User: How can an antibody grip a site that mixes loops and helices, with charged side chains, exposed backbone and greasy patches side by side? The target is a GntR family transcriptional regulator from Amedibacillus dolichus.

Target: MNFQNERPIYLQIVEQMEMKIMSGYYPKGSKLPTVRELAMQYKVNPNTMQKAFVELEQRGLVFAKRTSGRYVSENESVIENVKQQAAKAKTQEYIRYVRQLGLEEEDILRLFKECGKGENDEHS

Starting antibody Fv: VH: EVQLVQSGAEVKKPGESLKISCKGSGYRFSLYIIGWVRQMPGKGLEWMGDIYPELGWKTYSEKFKVQVTISADKSISTAYLQWSSLKASDTAMYYCARSRNRPGGNATRALAYWGQGTLVTVSS VL: DIVMTQTPLSLSVTPGQPASISCRSSQSLLLNNGKSVVHWYLQKPGQSPQLLIYKVSNRASGVPDRFSGSGSGTDFTLKISRVEAEDVGVYYCSQSHAIPITFGQGTKVEIK

Computed backbone of the complex, before any changes:
């Protein structure tokens, strides 16, 4: 992972871990890699990785089991809420941009529908 | 039509390296998780790990994480399973398999499409 | 790791008879929405595994309706209403609720 200089490294790790959780790549209730393993993977010191885990725990996405390590939350509403807020933020960013181009609400909806056709999931 | 075509059977000696391949066609390769499953002679199925090629995310079963490397090349729609030093105990059939769905919320990792298998024989 | 335990490990069935295979997990696989992420595969002799049932009860494409799945939490069942000669092979349950993905030991189905 290549980190950007303008933002704290631990928050960039949090963002990537959030994507893995929200996408379901790390399933609900699954055991996460250890602090040491993730620090090696991200090429950061363990203190930075620990700080990222503290933030993920504060967001309700991860919890620690005594002696067992850290796990993805099973609280579906928390994970869904984080996912919906992230999607909403990107949608608002898109809407602001296309309004700067002079497009109206009808155009925004039409473009979303048109561009979405090529991205269909084959099955759910 | 979704197809996974694996490289051919291998006969190797202990200590040799090996890289076997799984080429996907008929779908957008990078958007689906590809897993590797081992079947030792006369035995059941063992999940070894997987890769999400779009973002390069990998997960290994603890049993296999030191023994193999999973990788993918999106430009040629191919996933790989690789050993640096084979052992006789690596003699098995190896399958690649694609998840039914893209990651997205409740990613299921139901393995809907399977390669034909690659038989690896490691003997002195 | 979540252990998936299949029973029986072997079945010998007269064609046309029903068959039932049980799969039990070492811990609850129940999600908050009441669903479980358990799948069934068939490996016919000399072939790759094929997906039969996903998410407990959904038949995969091309799978005959004589195959059905049920269950919740820790107990899951695959039923074949009338076994046919082409149904011989080894049946595996699998969970993808958590990583690592795990399979049951397999149930070998043979024709009598």
């Amino acid at each position: 992972m290549n980190f950007q200089n303008e933002r704290p490294i631990y928050l960039q790790i949090v963002e990537q871990m959030e994507m893995k959780i929200m996408s379901g790549y790390y399933p609900k209730g699954s055991k996460l890699p250890t602090v040491r393993e993730l620090a090696m993977q991200y090429k950061v010191n363990p203190n930075t990785m620990q700080k990222a885990f503290v933030e993920l725990e504060q967001r309700g996405l991860v919890f620690a089991k005594r002696t067992s390590g850290r796990y993805v939350s099973e609280n579906e509403s928390v994970i869904e809420n984080v996912k919906q807020q992230a999607a909403k933020a990107k949608t608002q960013e898109y809407i602001r941009y296309v309004r700067q181009l002079g497009l109206e609400e009808e155009d925004i909806l039409r473009l979303f529908k048109e561009c979405g056709k090529g991205e269909n999931d084959e099955h759910s | 039509e979704v197809q996974l075509v694996q490289s051919g059977a291998e006969v190797k000696k202990p200590g040799e390296s090996l890289k076997i391949s799984c080429k996907g066609s008929g779908y957008r390769f990078s958007l689906y998780i590809i897993g590797w499953v081992r079947q030792m002679p006369g035995k059941g199925l063992e999940w070894m790990g997987d890769i999400y090629p779009e973002l390069g995310w990998k997960t290994y079963s603890e049993k296999f994480k030191v023994q193999v490397t999973i990788s993918a090349d999106k430009s040629i729609s191919t996933a790989y399973l690789q050993w640096s030093s084979l052992k006789a105990s690596d003699t098995a059939m190896y399958y690649c398999a694609r998840s039914r769905n893209r990651p997205g919320g409740n990613a299921t990792r139901a393995l809907a499409y399977w390669g034909q298998g690659t038989l690896v024989t490691v003997s002195s | 790791d979540i252990v998936m335990t299949q029973t029986p490990l072997s079945l010998s069935v007269t064609p046309g008879q029903p068959a039932s295979i049980s799969c039990r997990s070492s811990q609850s696989l129940l999600l908050n929405n009441g669903k479980s992420v358990v799948h069934w595969y068939l490996q016919k002799p000399g072939q790759s595994p094929q997906l039969l049932i996903y998410k407990v009860s959904n038949r995969a494409s091309g799978v005959p309706d004589r195959f059905s799945g049920s269950g919740s939490g820790t107990d899951f069942t695959l039923k074949i209403s009338r076994v046919e000669a082409e149904d011989v092979g080894v049946y595996y349950c699998s969970q993808s609720h958590a990583i690592p993905i795990t399979f049951g030991q397999g149930t070998k189905v043979e024709i009598k």

Advisor: It has to cover the nonpolar surface while finding partners for any polar groups it buries. Every effect described here rests on a computed assessment of a predicted structure, not on measurement. Numbering runs sequentially along each chain, and each mutant is compared with the reference, the best design so far.

User: What does light-chain valine 37 to arginine do?

Advisor: The valine, in CDR-L1, has no lasting contact with the target. The substitution is predicted to be helpful, and this mutant becomes the reference. Arginine lies against target Pro27 and hydrogen-bonds to the Lys28 backbone, so its length probably bridges a gap that valine cannot.

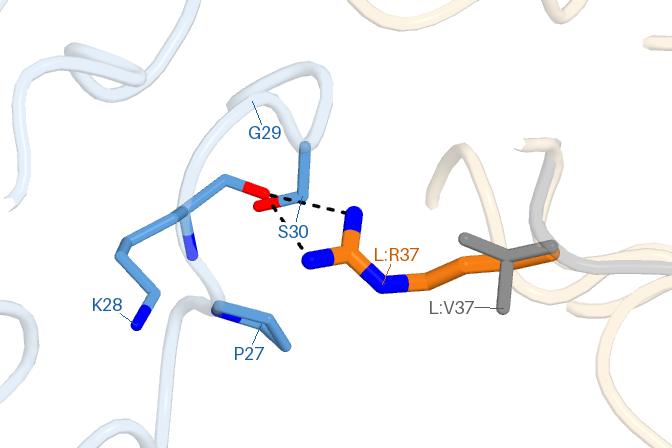
Light-chain valine 37 (gray) to arginine (orange), with target Pro27 through Ser30 (blue). Only one of the repeated predictions is pictured each time, with dashes for its possible hydrogen bonds; the text follows the consensus of the predictions, so the two can differ.

User: And heavy-chain arginine 28 to glycine?

Advisor: In the reference, this CDR-H1 arginine only grazes target Gly118, Glu119 and His123. Removing it is predicted to be harmless but brings no gain, so arginine stays. Glycine makes no stable contact, suggesting that those glancing touches matter little.

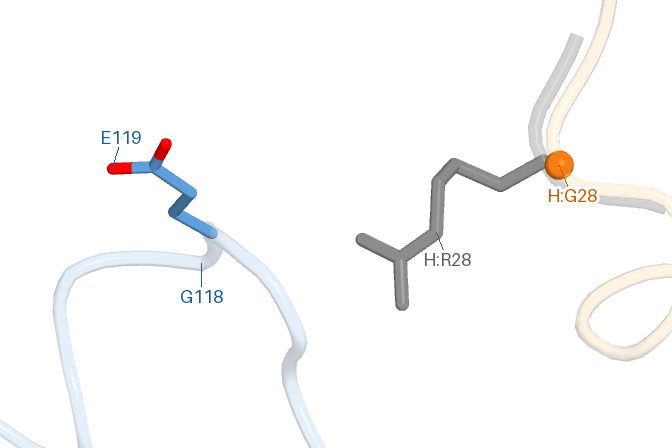
Heavy-chain arginine 28 to glycine, with target Gly118 and Glu119.

User: What about heavy-chain threonine 59 and arginine 109, both to isoleucine?

Advisor: Both hydrogen-bond to target Tyr25: Thr59 from CDR-H2, through backbone and side chain, and Arg109 from CDR-H3, to the tyrosine's backbone. The pair is predicted to be very harmful and is dropped. No reliable binding arrangement emerges. Isoleucine's side chain cannot hydrogen-bond, a plausible cause, but neither substitution can be blamed alone.

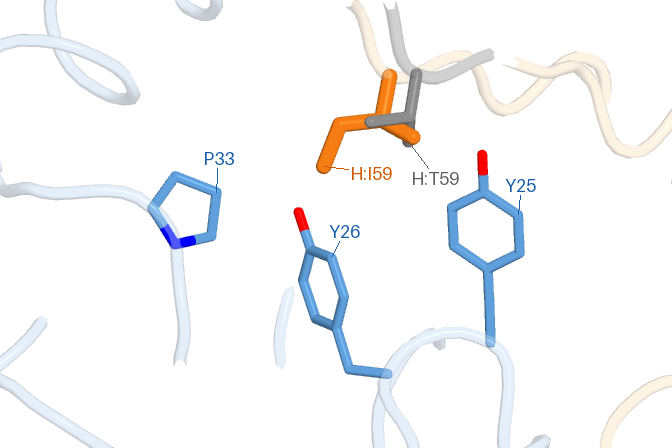
Heavy-chain threonine 59 to isoleucine, with target Tyr25, Tyr26 and Pro33.

User: How does heavy-chain tryptophan 57 to glutamate fare?

Advisor: This CDR-H2 tryptophan rests on target Met19, Lys20, Ser23 and Tyr25. Glutamate is predicted to be harmful and is not kept. The antibody shifts, and glutamate touches Tyr25 and forms a salt bridge with Lys20. That charge pair, even with new contacts nearby, apparently fails to replace a broad aromatic face.

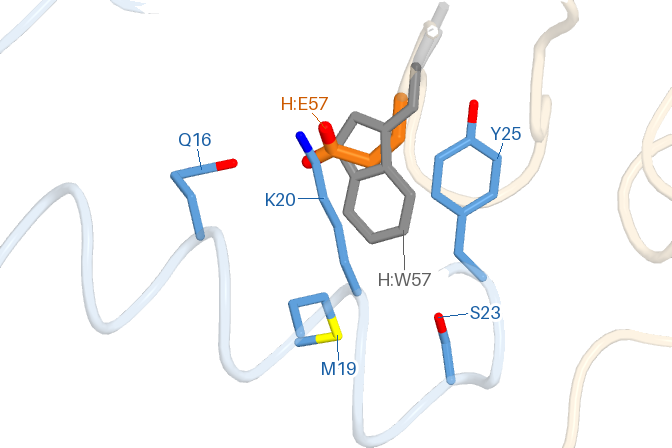
Heavy-chain tryptophan 57 to glutamate, with target Met19, Lys20 and Tyr25.

User: Take heavy-chain tyrosine 27 to leucine together with heavy-chain tyrosine 113 to tryptophan.

Advisor: Tyr27, in CDR-H1, just brushes target His123, while Tyr113, in CDR-H3, has no regular target partner. The predicted effect is neutral, and the reference stands. Neither new residue engages the target, so both positions seem peripheral.

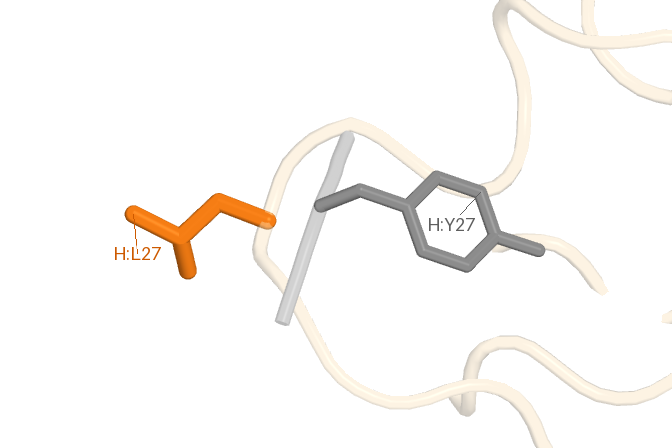
Heavy-chain tyrosine 27 to leucine, with no target residue near enough to show.

User: What happens with heavy-chain arginine 98 to phenylalanine?

Advisor: The arginine, at the base of CDR-H3, scarcely reaches target His123. Its replacement is predicted to be harmful, so arginine remains. Phenylalanine finds no lasting contact, but so small a loss does not explain the result. Arginine may help support the loop.

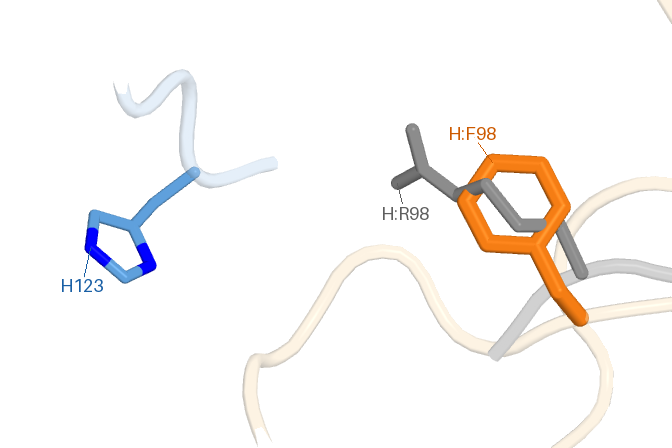
Heavy-chain arginine 98 to phenylalanine, with target His123.

User: And heavy-chain tryptophan 57 to asparagine, plus light-chain leucine 31 to tyrosine?

Advisor: The tryptophan covers target Met19, Lys20, Ser23 and Tyr25, and the CDR-L1 leucine meets target Gly29 and Glu74. This mutant is predicted to be harmful and is set aside. Its placement is too uncertain to read contacts from. Lost aromatic packing would fit the glutamate result, though the light-chain substitution could also contribute.

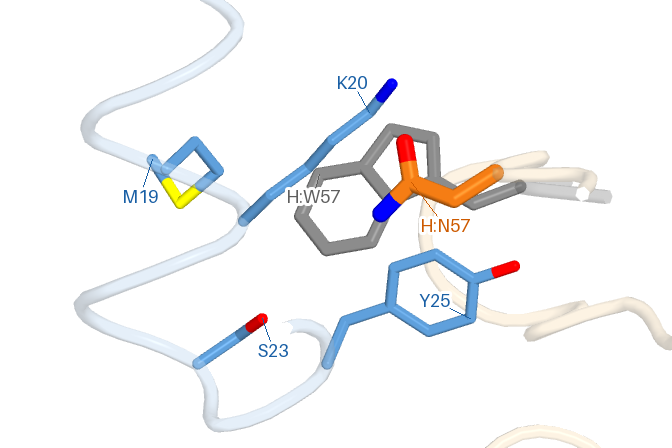
Heavy-chain tryptophan 57 to asparagine, with target Met19, Lys20, Ser23 and Tyr25.

User: What about heavy-chain tryptophan 57 to phenylalanine?

Advisor: The tryptophan again starts on that patch around target Met19 and Tyr25. Phenylalanine is predicted to be helpful and enters the reference. It keeps target Met19, Lys20 and Tyr25, trading Ser23 for Gln16. Heavy-chain Asp50 now hydrogen-bonds to target Tyr25, heavy-chain Leu55 meets target Met19, and light-chain Gln27 bonds to target Lys31. Those heavy-chain gains also appear with glutamate, so the likely advantage is a smaller side chain that remains aromatic.

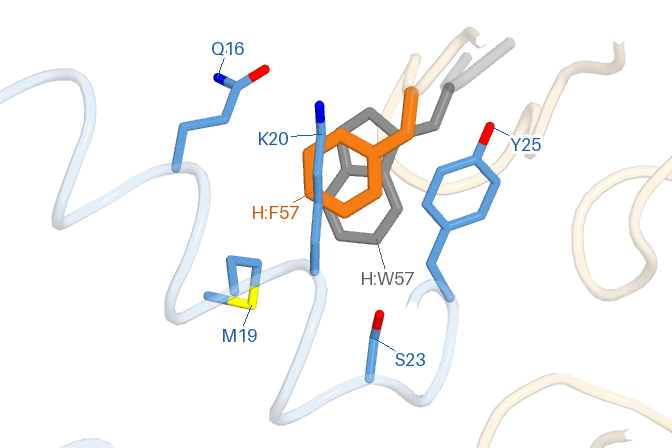
Heavy-chain tryptophan 57 to phenylalanine, with target Gln16, Met19, Lys20 and Tyr25.

User: Next door, what does heavy-chain lysine 58 to phenylalanine do?

Advisor: The lysine uses its backbone to hydrogen-bond with target Gln41. The swap is predicted to be harmless, without displacing the reference. The bond persists, presumably because it needs no lysine side chain.

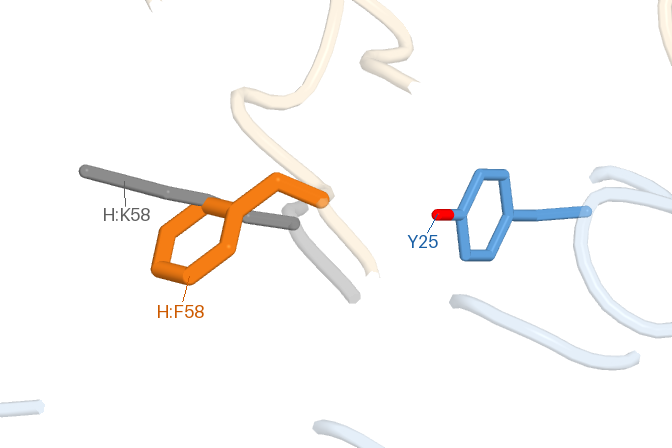
Heavy-chain lysine 58 to phenylalanine, with target Tyr25.

User: And light-chain histidine 97 to leucine?

Advisor: This CDR-L3 histidine pairs backbone to backbone with target Lys31. Leucine comes out neutral in the prediction and is not adopted. It preserves that bond, while contacts gained and lost elsewhere appear to cancel.

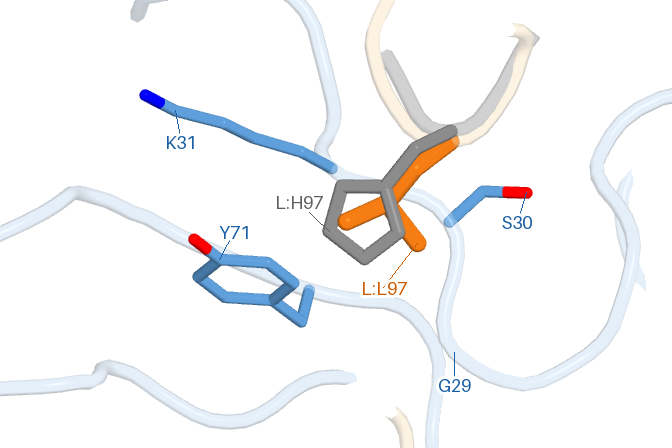
Light-chain histidine 97 to leucine, with target Ser30, Lys31 and Tyr71.

User: How about heavy-chain lysine 58 to leucine?

Advisor: Lysine's contact is the backbone bond to target Gln41. Leucine is predicted to be harmless, and the reference holds. It only skims target Tyr25 and Gln41, suggesting that even the backbone bond is dispensable.

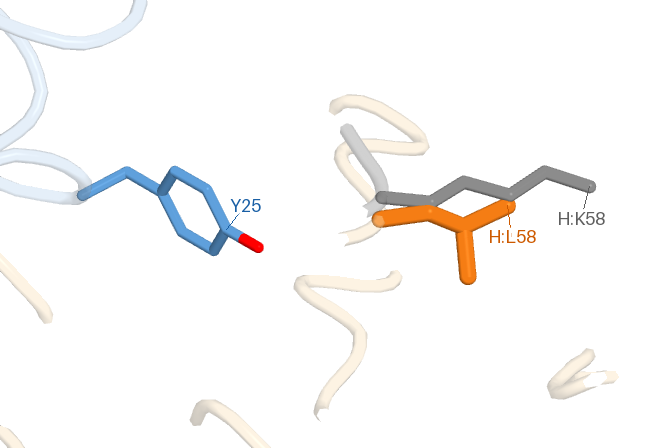
Heavy-chain lysine 58 to leucine, with target Tyr25.

User: What comes of heavy-chain proline 103 to tyrosine with heavy-chain glycine 105 to tryptophan?

Advisor: In CDR-H3, the proline sits against target Gly24 and the glycine lightly touches target Lys28. Together the substitutions are predicted to be severely harmful, and neither is kept. The antibody has no dependable placement. Losing proline's rigidity or adding two bulky rings might disrupt the loop, but their effects cannot be separated.

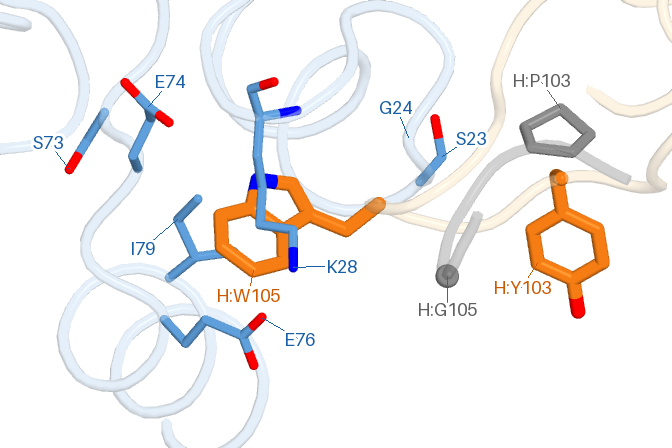
Heavy-chain proline 103 to tyrosine and glycine 105 to tryptophan, with target Gly24, Lys28 and Glu74.

User: And heavy-chain lysine 58 to isoleucine?

Advisor: Lysine still offers its backbone to target Gln41. No real change is predicted, so it stays. Isoleucine retains the bond, and the side chain here seems to matter little.

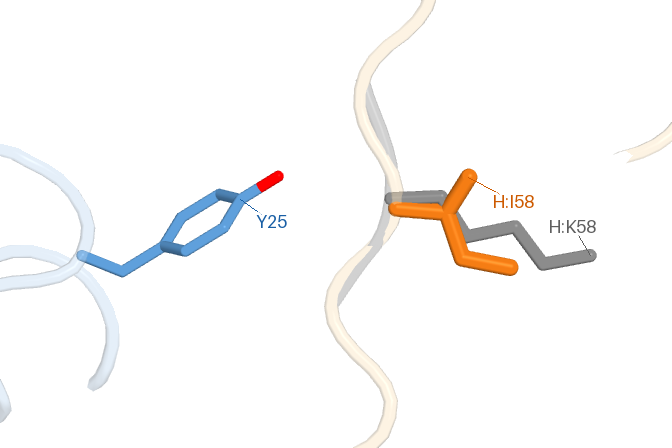
Heavy-chain lysine 58 to isoleucine, with target Tyr25.

User: What about heavy-chain glycine 104 to serine with heavy-chain glycine 105 to tyrosine?

Advisor: Gly104 shares a backbone hydrogen bond with target Ser23, and Gly105 grazes target Lys28. The combination is predicted to be helpful and becomes the reference. Serine gives up the Ser23 bond. Tyrosine nestles against target Lys28, Glu74, Glu76 and Ile79, pairs its backbone with that of Lys28, and hydrogen-bonds to the backbone along Ser73 to Glu76.

Among other rearrangements, light-chain Arg37 bonds to target Ser30 and light-chain Ile99 to target Lys31. A ring with a polar tip plausibly suits this mixed surface, although no mutant isolates tyrosine from serine. Bulk at 105 is evidently tolerable, so the earlier tryptophan mutant may suffer from that ring's particular shape or from the proline substitution.

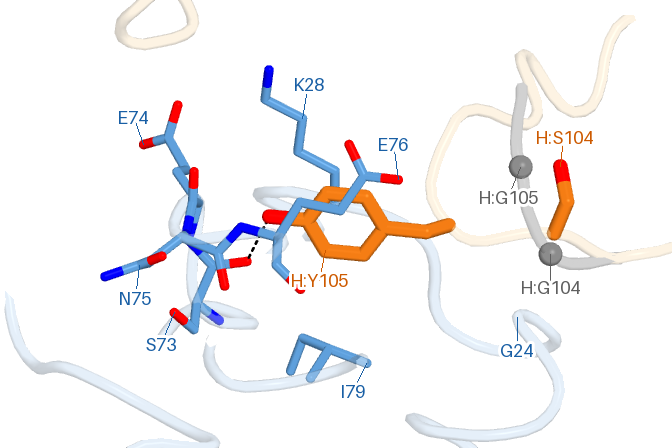
Heavy-chain glycine 104 to serine and glycine 105 to tyrosine, with target Lys28, Ser73 through Glu76, and Ile79.

User: How does heavy-chain arginine 109 to lysine compare?

Advisor: Arginine hydrogen-bonds to the target Tyr25 backbone and leans on Pro27. Lysine is predicted to be harmless, though arginine is retained. Both contacts survive, so either long, positive hydrogen-bond donor seems to serve.

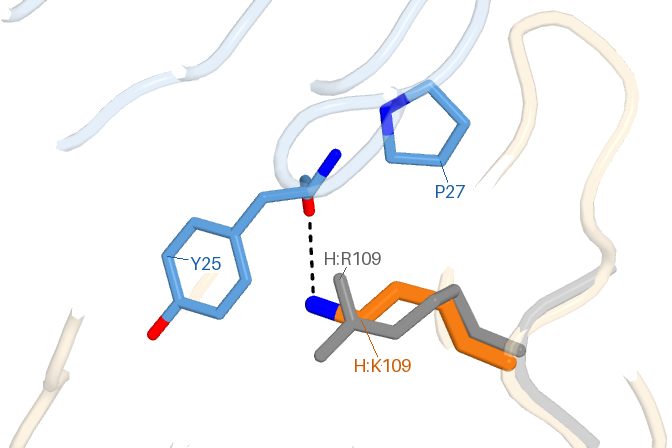
Heavy-chain arginine 109 to lysine, with target Tyr25 and Pro27.

User: And light-chain leucine 30 to arginine with light-chain isoleucine 99 to tyrosine?

Advisor: Leu30 has no persistent target contact. Ile99, in CDR-L3, touches target Tyr26 and Pro33 and pairs with the Lys31 backbone. The prediction is neutral, leaving the reference in place. Arginine finds no partner, while tyrosine lies on target Tyr25 and Tyr26 without the backbone bond, perhaps an even trade.

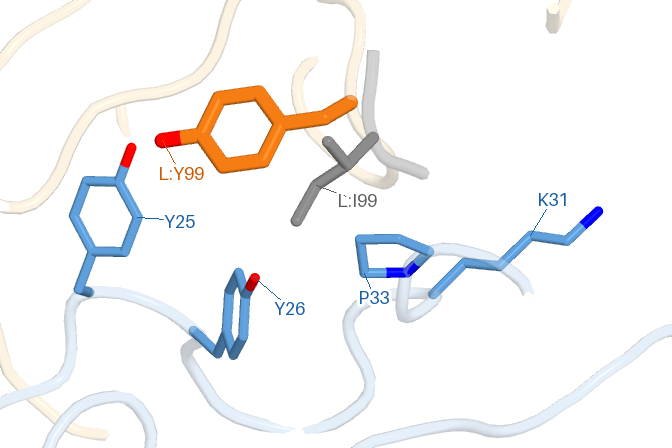
Light-chain isoleucine 99 to tyrosine, with target Tyr25, Tyr26, Lys31 and Pro33.

User: What does light-chain alanine 98 to aspartate do?

Advisor: This CDR-L3 alanine sits against target Lys31. Aspartate is predicted to be harmful and is rejected. It still touches the lysine but forms no salt bridge, and light-chain Gln27 loses its hydrogen bonds to target Lys31 and Tyr71. Those losses probably outweigh the contacts gained elsewhere.

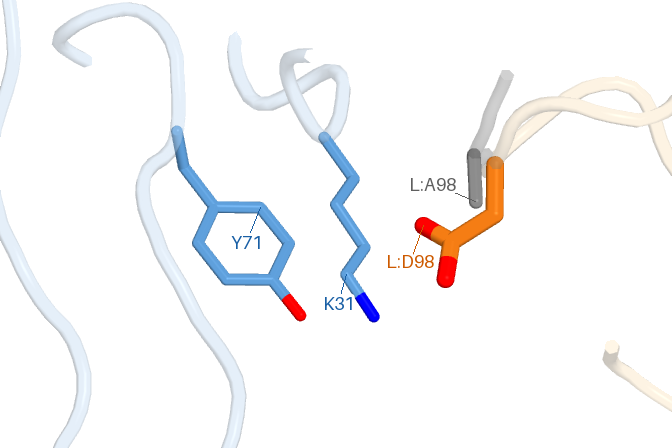
Light-chain alanine 98 to aspartate, with target Lys31 and Tyr71.

User: Which design ranks highest overall?

Advisor: The one combining light-chain Arg37 with heavy-chain Phe57, Ser104 and Tyr105. It ranks far above the start, and its predicted interface carries moderate confidence.

Sequence: VH: EVQLVQSGAEVKKPGESLKISCKGSGYRFSLYIIGWVRQMPGKGLEWMGDIYPELGFKTYSEKFKVQVTISADKSISTAYLQWSSLKASDTAMYYCARSRNRPSYNATRALAYWGQGTLVTVSS VL: DIVMTQTPLSLSVTPGQPASISCRSSQSLLLNNGKSRVHWYLQKPGQSPQLLIYKVSNRASGVPDRFSGSGSGTDFTLKISRVEAEDVGVYYCSQSHAIPITFGQGTKVEIK

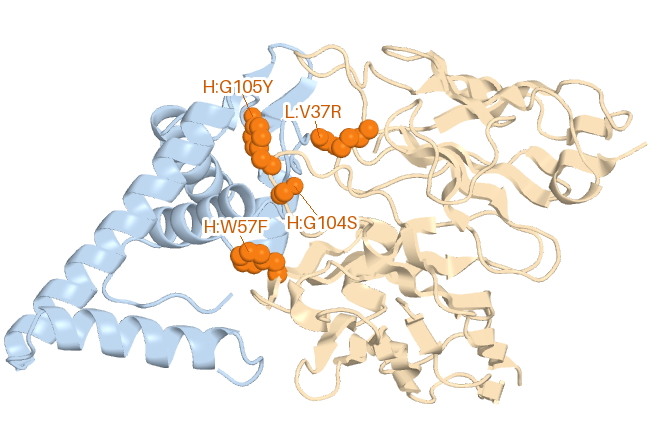
The whole complex, target pale blue and antibody pale orange, with side chains that differ from the start as orange spheres.

User: So what does this target want from a binder?

Advisor: The predictions favor surrounding target Tyr25 with packing from heavy-chain Ile33, Tyr52 and Phe57 and hydrogen bonds from heavy-chain Asp50, Thr59 and either arginine or lysine at 109. Around target Lys28, they favor a long donor at light-chain 37 and heavy-chain Tyr105 paired with Ser104. Beside target Lys31, they prefer small, uncharged alanine at light-chain 98. Heavy-chain 28 and 58 and light-chain 97 appear tolerant.

They disfavor acids at heavy-chain 57 or light-chain 98, despite the nearby target lysines, and phenylalanine in place of heavy-chain Arg98. The largest predicted penalties come from making heavy-chain 59 and 109 both nonpolar, or putting bulky rings at heavy-chain 103 and 105 together.